Engineer: The target is a bacterial DUF5615 domain-containing protein.

Target sequence: MRILIDMNLSPRWVEFFQKNDIEAIHWMKVGRPNDADKVIFQFASANDYIVFTNDLDFGAILAATQAKSPSVFQLKSQDLLPDAIGEIVVRCLNQYKNYIEEGSLITFDINKIRVRILPLK

Starting minibinder: SREERELIRLVRMQRQGQVTSRSRYWGRLLELAGAFSLEELAAIFRAVNPVDADWLLETVRRWRAEQ

Structure prediction before any mutation:
């Protein structure tokens, strides 16, 4: 499981995932801060990364392109730091690992998790 | 200044998870950052987002090196 952390999210997630034996890289080490979403998607798909983001546009892109990858883990939380939600996020990644490996959009909310198999309709 | 007030607002938006378009957000932040020295940026970033101030500063530093 390899995670690509969106430019909008704290790089503290890299250290957190690594402590939980999850490979992660932040977009700051890959591309430019203002790269278009499709650039991030193409990189993630080509390198077998899961996109970890709070940007709602990625769901719309998946739907519009009918893409089967990359998997997207979409945060819908008011607090986006690992100290607040990290343990629950890791449990969610482990629980839905098979869906993630096959191509899925996972929407993480404090009170509910939604899993949608790619391609989106 | 007006530029400083806007930069503070953008840094708060990111910290509070209120960014809806990443490319527009970073495009604007990097443009505004051009009005400030790295020392001024460090002071602003540390005051508004101490958790990730170093990351914000490094992002601007790298962007300027590429220009």
């Amino acid at each position: 499981m390899r995670i690509l952390i969106d430019m909008n999210l704290s790089p503290r997630w890299v250290e957190f995932f690594q402590k939980n034996d999850i490979e992660a890289i932040h977009w700051m080490k890959v591309g430019r801060p203002n790269d278009a979403d499709k650039v991030i998607f193409q990189f993630a798909s080509a390198n077998d990364y899961i996109v970890f983001t709070n940007d709602l546009d990625f769901g719309a892109i998946l739907a519009a392109t009918q893409a089967k990858s990359p998997s997207v883990f979409q945060l819908k939380s008011q607090d986006l730091l690992p100290d607040a939600i990290g343990e629950i996020v890791v449990r969610c990644l482990n629980q839905y690992k098979n869906y993630i490996e096959e191509g899925s959009l996972i929407t993480f909310d404090i009170n509910k998790i939604r899993v949608r198999i790619l391609p989106l309709k | 200044s007006r530029e400083e007030r806007e930069l503070i607002r953008l840094v708060r938006m990111q910290r509070q998870g209120q960014v809806t378009s990443r490319s527009r957000y970073w495009g604007r932040l990097l443009e505004l950052a051009g009005a400030f020295s790295l020392e001024e940026l460090a002071a602003i970033f540390r005051a508004v987002n101490p958790v990730d101030a170093d990351w914000l500063l490094e992002t601007v530093r790298r962007w300027r090196a590429e220009q």

Every structure and every judgment about binding here comes from computation, not experiment.

What happens when the binder takes R22Y and R62Y together?

Analyst: The pair is expected to hurt, so the starting design remains our reference, the best so far. There, R22 on binder helix 2 forms salt bridges with target D6 and D37, lies against M7, N8 and I40, and hydrogen-bonds to the D35 backbone. R62 on binder helix 4 bonds to the backbone of target M28. The mutant cannot be placed reliably on the target, so the tyrosines' contacts are unknown, and neither can be blamed alone.

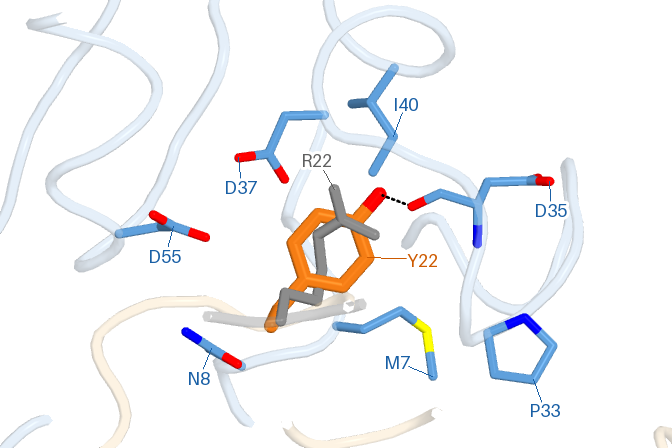
Binder R22Y is shown near target M7, N8, D37 and I40, with the old side chain gray, the new one orange and target residues blue. Each close-up shows one of several predicted models, with close polar atoms joined by dashes; the text counts only contacts that most of the models share.

Engineer: What about G27I in the binder?

Analyst: It should make little difference, and the reference stays. This helix 2 position only grazes target N34 as either glycine or isoleucine, so the added hydrocarbon seems to find nothing useful.

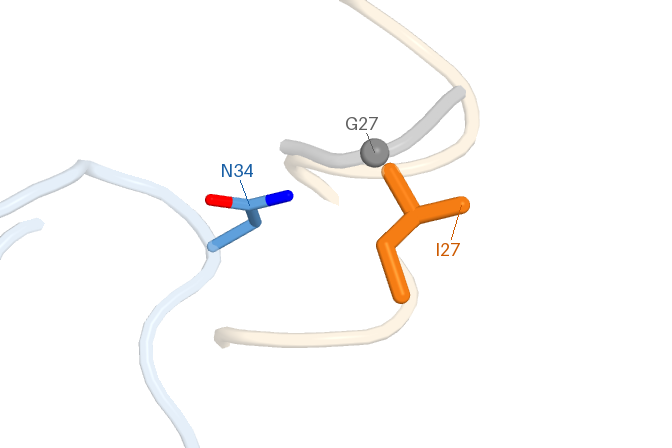
Binder G27I is shown beside target N34.

Engineer: And G27S combined with T59H?

Analyst: That is expected to hurt badly, and neither is kept. T59 on binder helix 4 rests against target M7 and P33, while binder G27 hardly reaches N34. The mutant has no dependable modelled placement. Histidine may be too bulky or polar beside methionine and proline, but its effect cannot be separated from the serine's here.

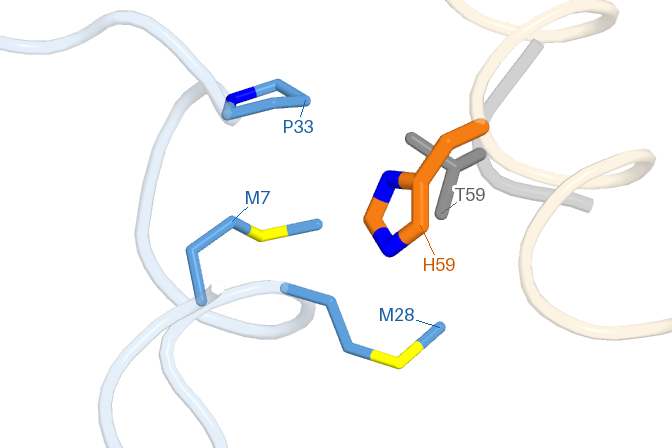
Binder T59H is shown with target M7, M28 and P33.

Engineer: How does the binder fare with Q16Y and R22I?

Analyst: The predicted effect is about neutral, so the reference holds. Binder position 16, on helix 1, only brushes target Q78 either way. Binder I22 gives up arginine's salt bridges, sits against target D6, N8, I40, D55 and F58, and makes a backbone hydrogen bond with D55. Packing can apparently stand in for charge pairing here.

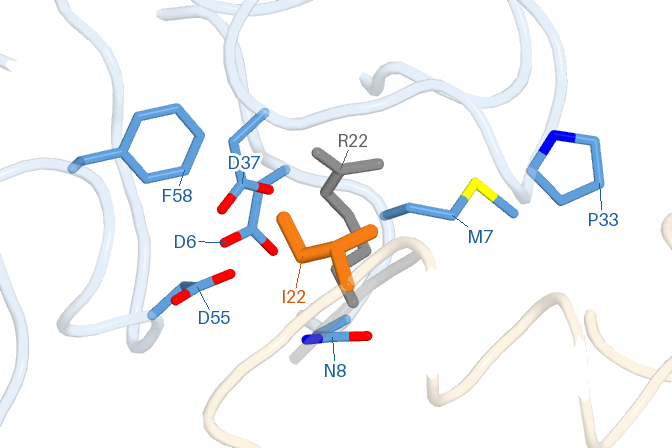
Binder R22I is shown among target D6, N8, D37, D55 and F58.

Engineer: Suppose G27S is paired with W55Y.

Analyst: This is expected to help, and the mutant becomes the reference with both mutations. Binder S27 hydrogen-bonds to target N34, which glycine scarcely reached. On binder helix 4, Y55 keeps tryptophan's contacts with target M7, P11, H26 and M28 and adds a hydrogen bond to the M7 backbone. Elsewhere, binder W63 gains target P33, while binder R22 loses its bridge to D6 and binder T59 loses M7. Both new side chains bring a hydroxyl and find a polar partner, so either or both could explain the gain.

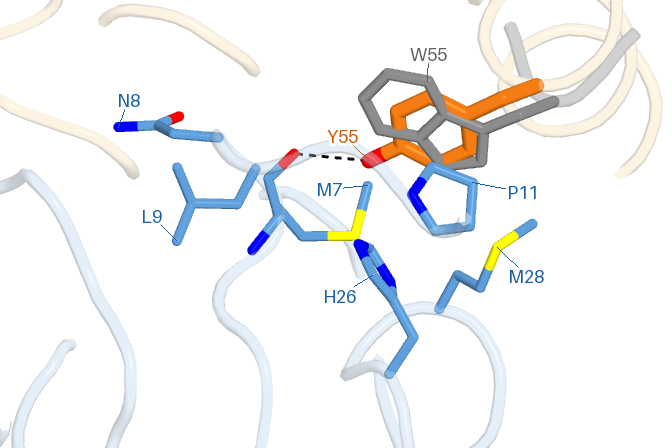
Binder W55Y is shown with target M7, P11, H26 and M28.

Engineer: What does S23A do?

Analyst: It is expected to leave binding much the same, and is not adopted. Serine and alanine at this binder helix 2 position both lie against target N34, suggesting the hydroxyl adds little in this reference.

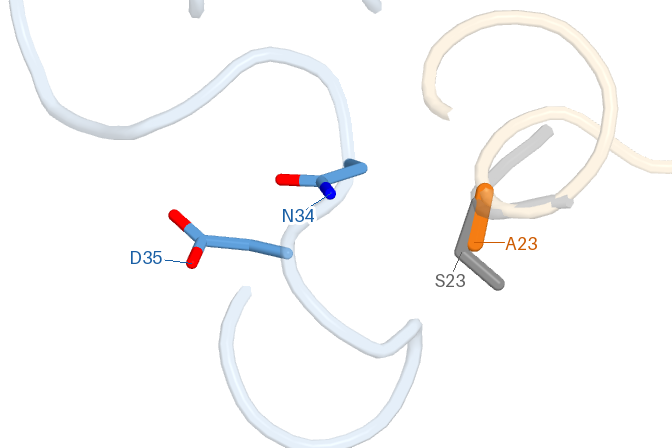
Binder S23A is shown beside target N34 and D35.

Engineer: How about R22S with S27G?

Analyst: Together they are expected to hurt, so the reference stands. Binder S22 keeps a backbone hydrogen bond with target D55 and bonds to N8, but lacks arginine's D37 salt bridge, its packing and its bonds to the P33 and D35 backbones. Returning binder position 27 to glycine removes the hydrogen bond to target N34. Either loss could matter.

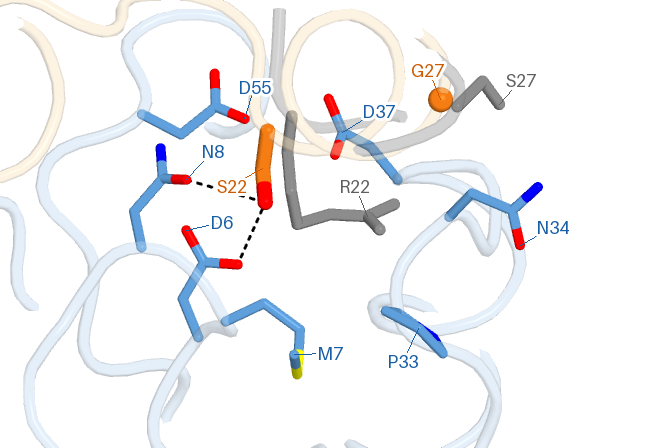
Binder R22S and S27G are shown with target N8, N34, D37 and D55.

Engineer: And if R22S comes with T20S instead?

Analyst: No real change is predicted, and the reference is retained. Binder loop position 20 only skims target D55 and D57 with either residue, and binder S22 again trades arginine's contacts for a hydrogen bond to target N8. Since that trade is tolerated here, the previous mutant's decline probably owes more to losing binder S27, though neither mutant isolates it.

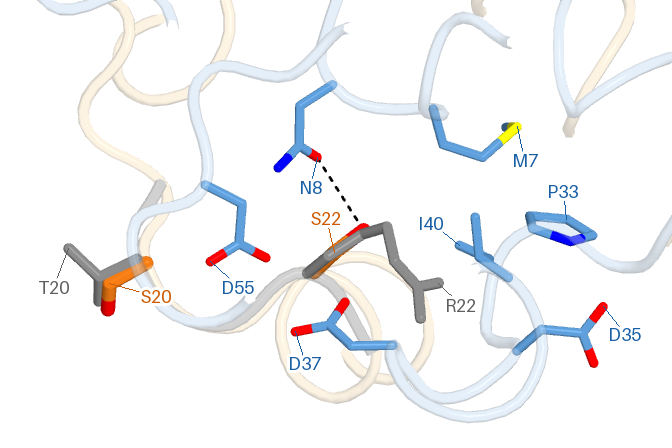
Binder R22S and T20S are shown with target M7, N8, D37 and D55.

Engineer: What comes of D52N and Q67L?

Analyst: They are expected to hurt a great deal and are dropped. Binder loop residue D52 sits against target S10 and hydrogen-bonds to it, whereas N52 hardly meets it. At the binder's end, Q67 grazes target R32 and L67 has no lasting contact. Binder Y55 also loses target H26. New contacts from binder E58, T59 and E66 to target M28, M7 and R32, respectively, do not compensate. The lost S10 bond is the likelier cause, since a carboxylate accepts hydrogen bonds more strongly than an amide, but Q67L may contribute.

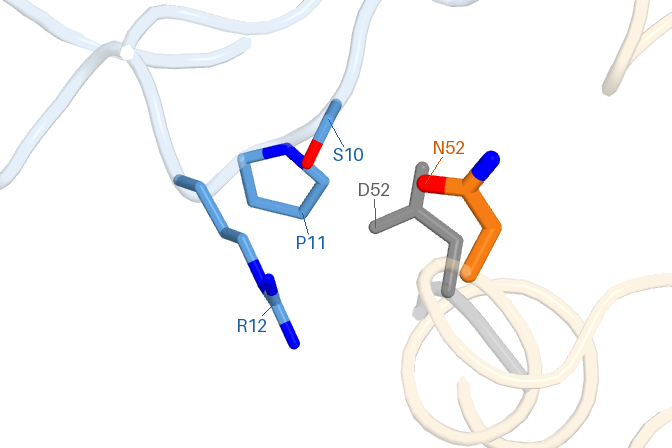
Binder D52N is shown with target S10, P11 and R12.

Engineer: What about T59V alone?

Analyst: It is expected to help, and V59 joins the reference. Threonine here touches target P33, while valine reaches both P33 and M7. Binder E58 also settles against target M28. Replacing a hydroxyl with a methyl preserves the size and branched shape, which plausibly suits these nonpolar neighbours without crowding them.

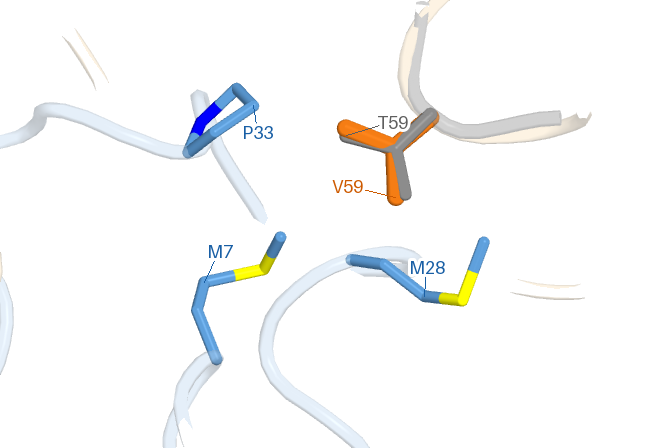
Binder T59V is shown with target M7, M28 and P33.

Engineer: Does A43G change anything?

Analyst: It is predicted to be about neutral and is left out. This position on binder helix 3 has no persistent target contact with either residue.

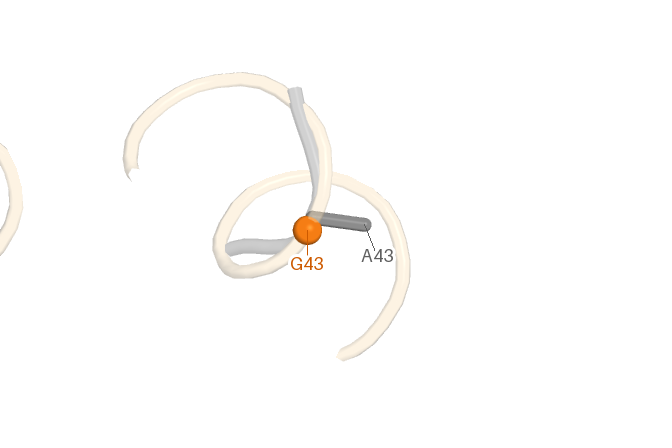
Binder A43G is shown with no target residue near enough to draw.

Engineer: How does L30F compare?

Analyst: Phenylalanine is expected to hurt, so leucine stays. Both meet target P33 from binder helix 2, but other contacts shift. Binder S23 exchanges its hydrogen bond to the target N34 backbone for simple packing, binder V19 loses target N8, and binder E58 loses target M28. The larger ring may nudge the binder out of position.

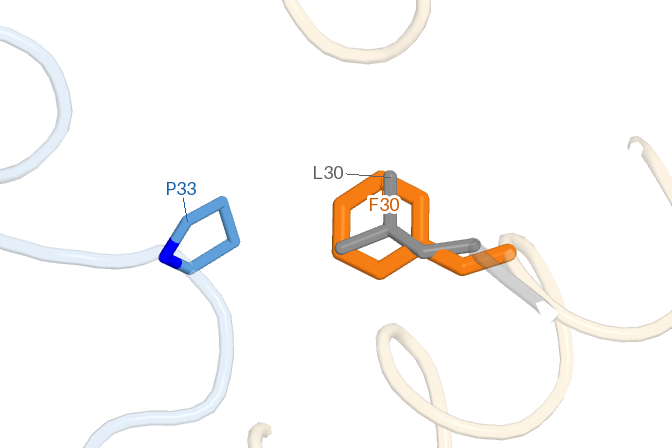
Binder L30F is shown beside target P33.

Engineer: And Y25F?

Analyst: Binding is expected to stay about level, leaving the reference as it is. Although it lies on binder helix 2, neither ring holds a contact with the target, so removing the hydroxyl appears to cost nothing there.

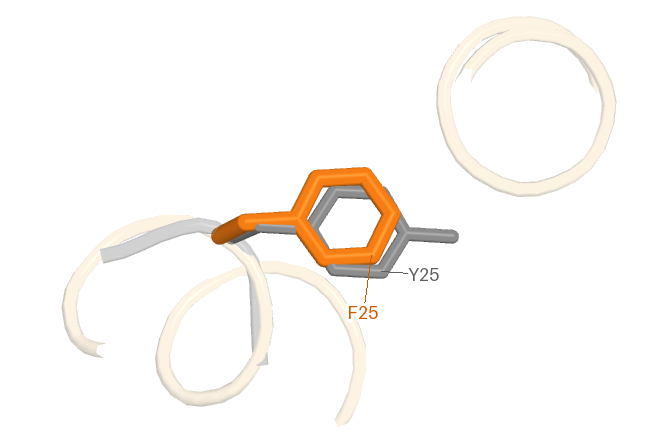
Binder Y25F is shown with no target residue within drawing range.

Engineer: What happens with S21R and V59Y?

Analyst: This mutant is expected to hurt severely and is set aside. Binder loop residue 21 stays marginal, brushing target D57 as serine and D55 and D57 as arginine. Binder Y59 keeps target P33 but swaps M7 for M28. Meanwhile binder Y55 loses its packing against target M7 and H26, and binder E58 loses M28. Crowding at position 59 would fit both this and the histidine mutant, although each carries another mutation.

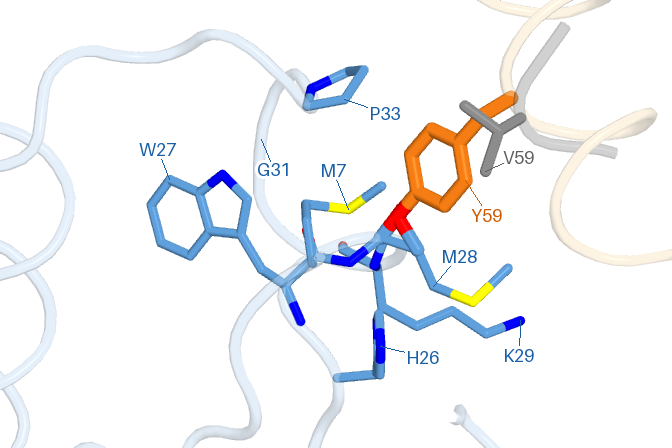
Binder V59Y is shown among target M7, H26, M28 and P33.

Engineer: How about T20Y with W26L?

Analyst: These are also expected to hurt greatly, and neither goes forward. W26 on binder helix 2 spans target M7, P33 and N34 and hydrogen-bonds to N8, while leucine keeps only M7. Binder S23 and S27 lose their bonds to target N34, and binder V19 leaves N8. Binder Y20, unlike threonine, lies against target L56 and bonds to it backbone to backbone, and binder Q14, V19 and S21 gain contacts with target N8, N54 and D57, respectively. Losing tryptophan's broad ring and NH donor probably outweighs those gains, but the mutations are not separated.

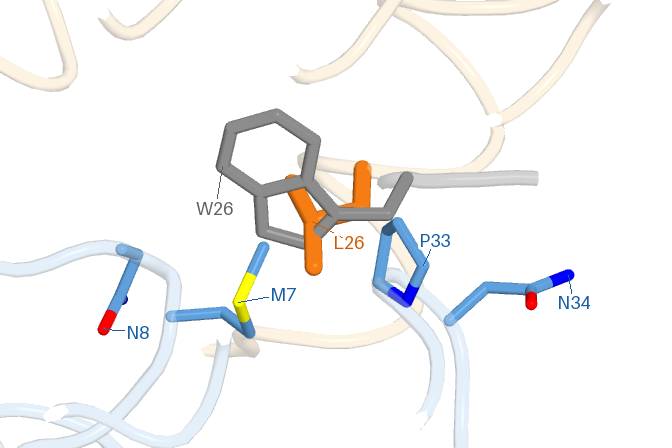
Binder W26L is shown with target M7, N8, P33 and N34.

Engineer: What do Q14L and R22I do together?

Analyst: They are expected to help, and both enter the reference. On binder helix 1, Q14's hydrogen bond to the target N8 backbone gives way to leucine resting against N8. Binder I22 abandons arginine's contacts, including the salt bridge to target D37, and nestles against D6, M7, D55 and F58. Both replace polar bonds with packing. R22I was neutral alongside Q16Y in the starting design, so the gain could come from L14, the combination or the changed surroundings.

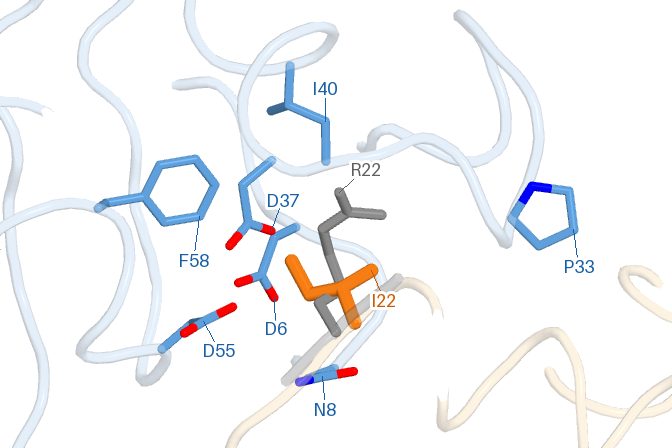
Binder R22I is shown among target D6, N8, D37, D55 and F58.

Engineer: Which design comes out best overall?

Analyst: This last mutant, carrying Q14L, R22I, G27S, W55Y and T59V. It is predicted to bind far better than the start, and its interface is modelled with confidence.

Final sequence: SREERELIRLVRMLRQGQVTSISRYWSRLLELAGAFSLEELAAIFRAVNPVDADYLLEVVRRWRAEQ

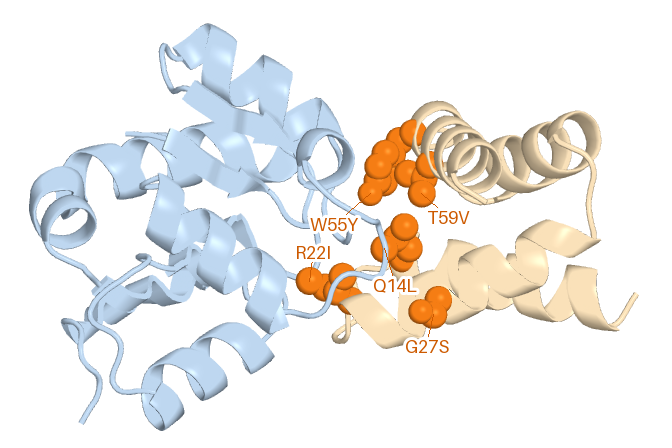
The final complex is shown with the target pale blue, the binder pale orange and the side chains that differ from the start as orange spheres.

Engineer: So what does this target want from a binder?

Analyst: The predictions favor binder helices 2 and 4 covering the target loops around M7, N8, P33 and N34. On the binder, that means aromatics that also hydrogen-bond, W26 and Y55, and a compact nonpolar V59, supported by L30 and W63 against target P33. Aliphatic residues at binder positions 14 and 22 are favored as a pair, and 22 need not be positive despite the nearby target aspartates. The favored polar links include binder S27 to target N34, binder D52 to target S10, and binder R62 to the target M28 backbone.

The predictions disfavor phenylalanine at binder position 30. Judging from paired mutations, they also argue against rings at 59, shrinking W26, neutralizing D52 and removing the S27 hydroxyl. The mutations at binder positions 25 and 43, which lack lasting target contacts, offer no expected gain.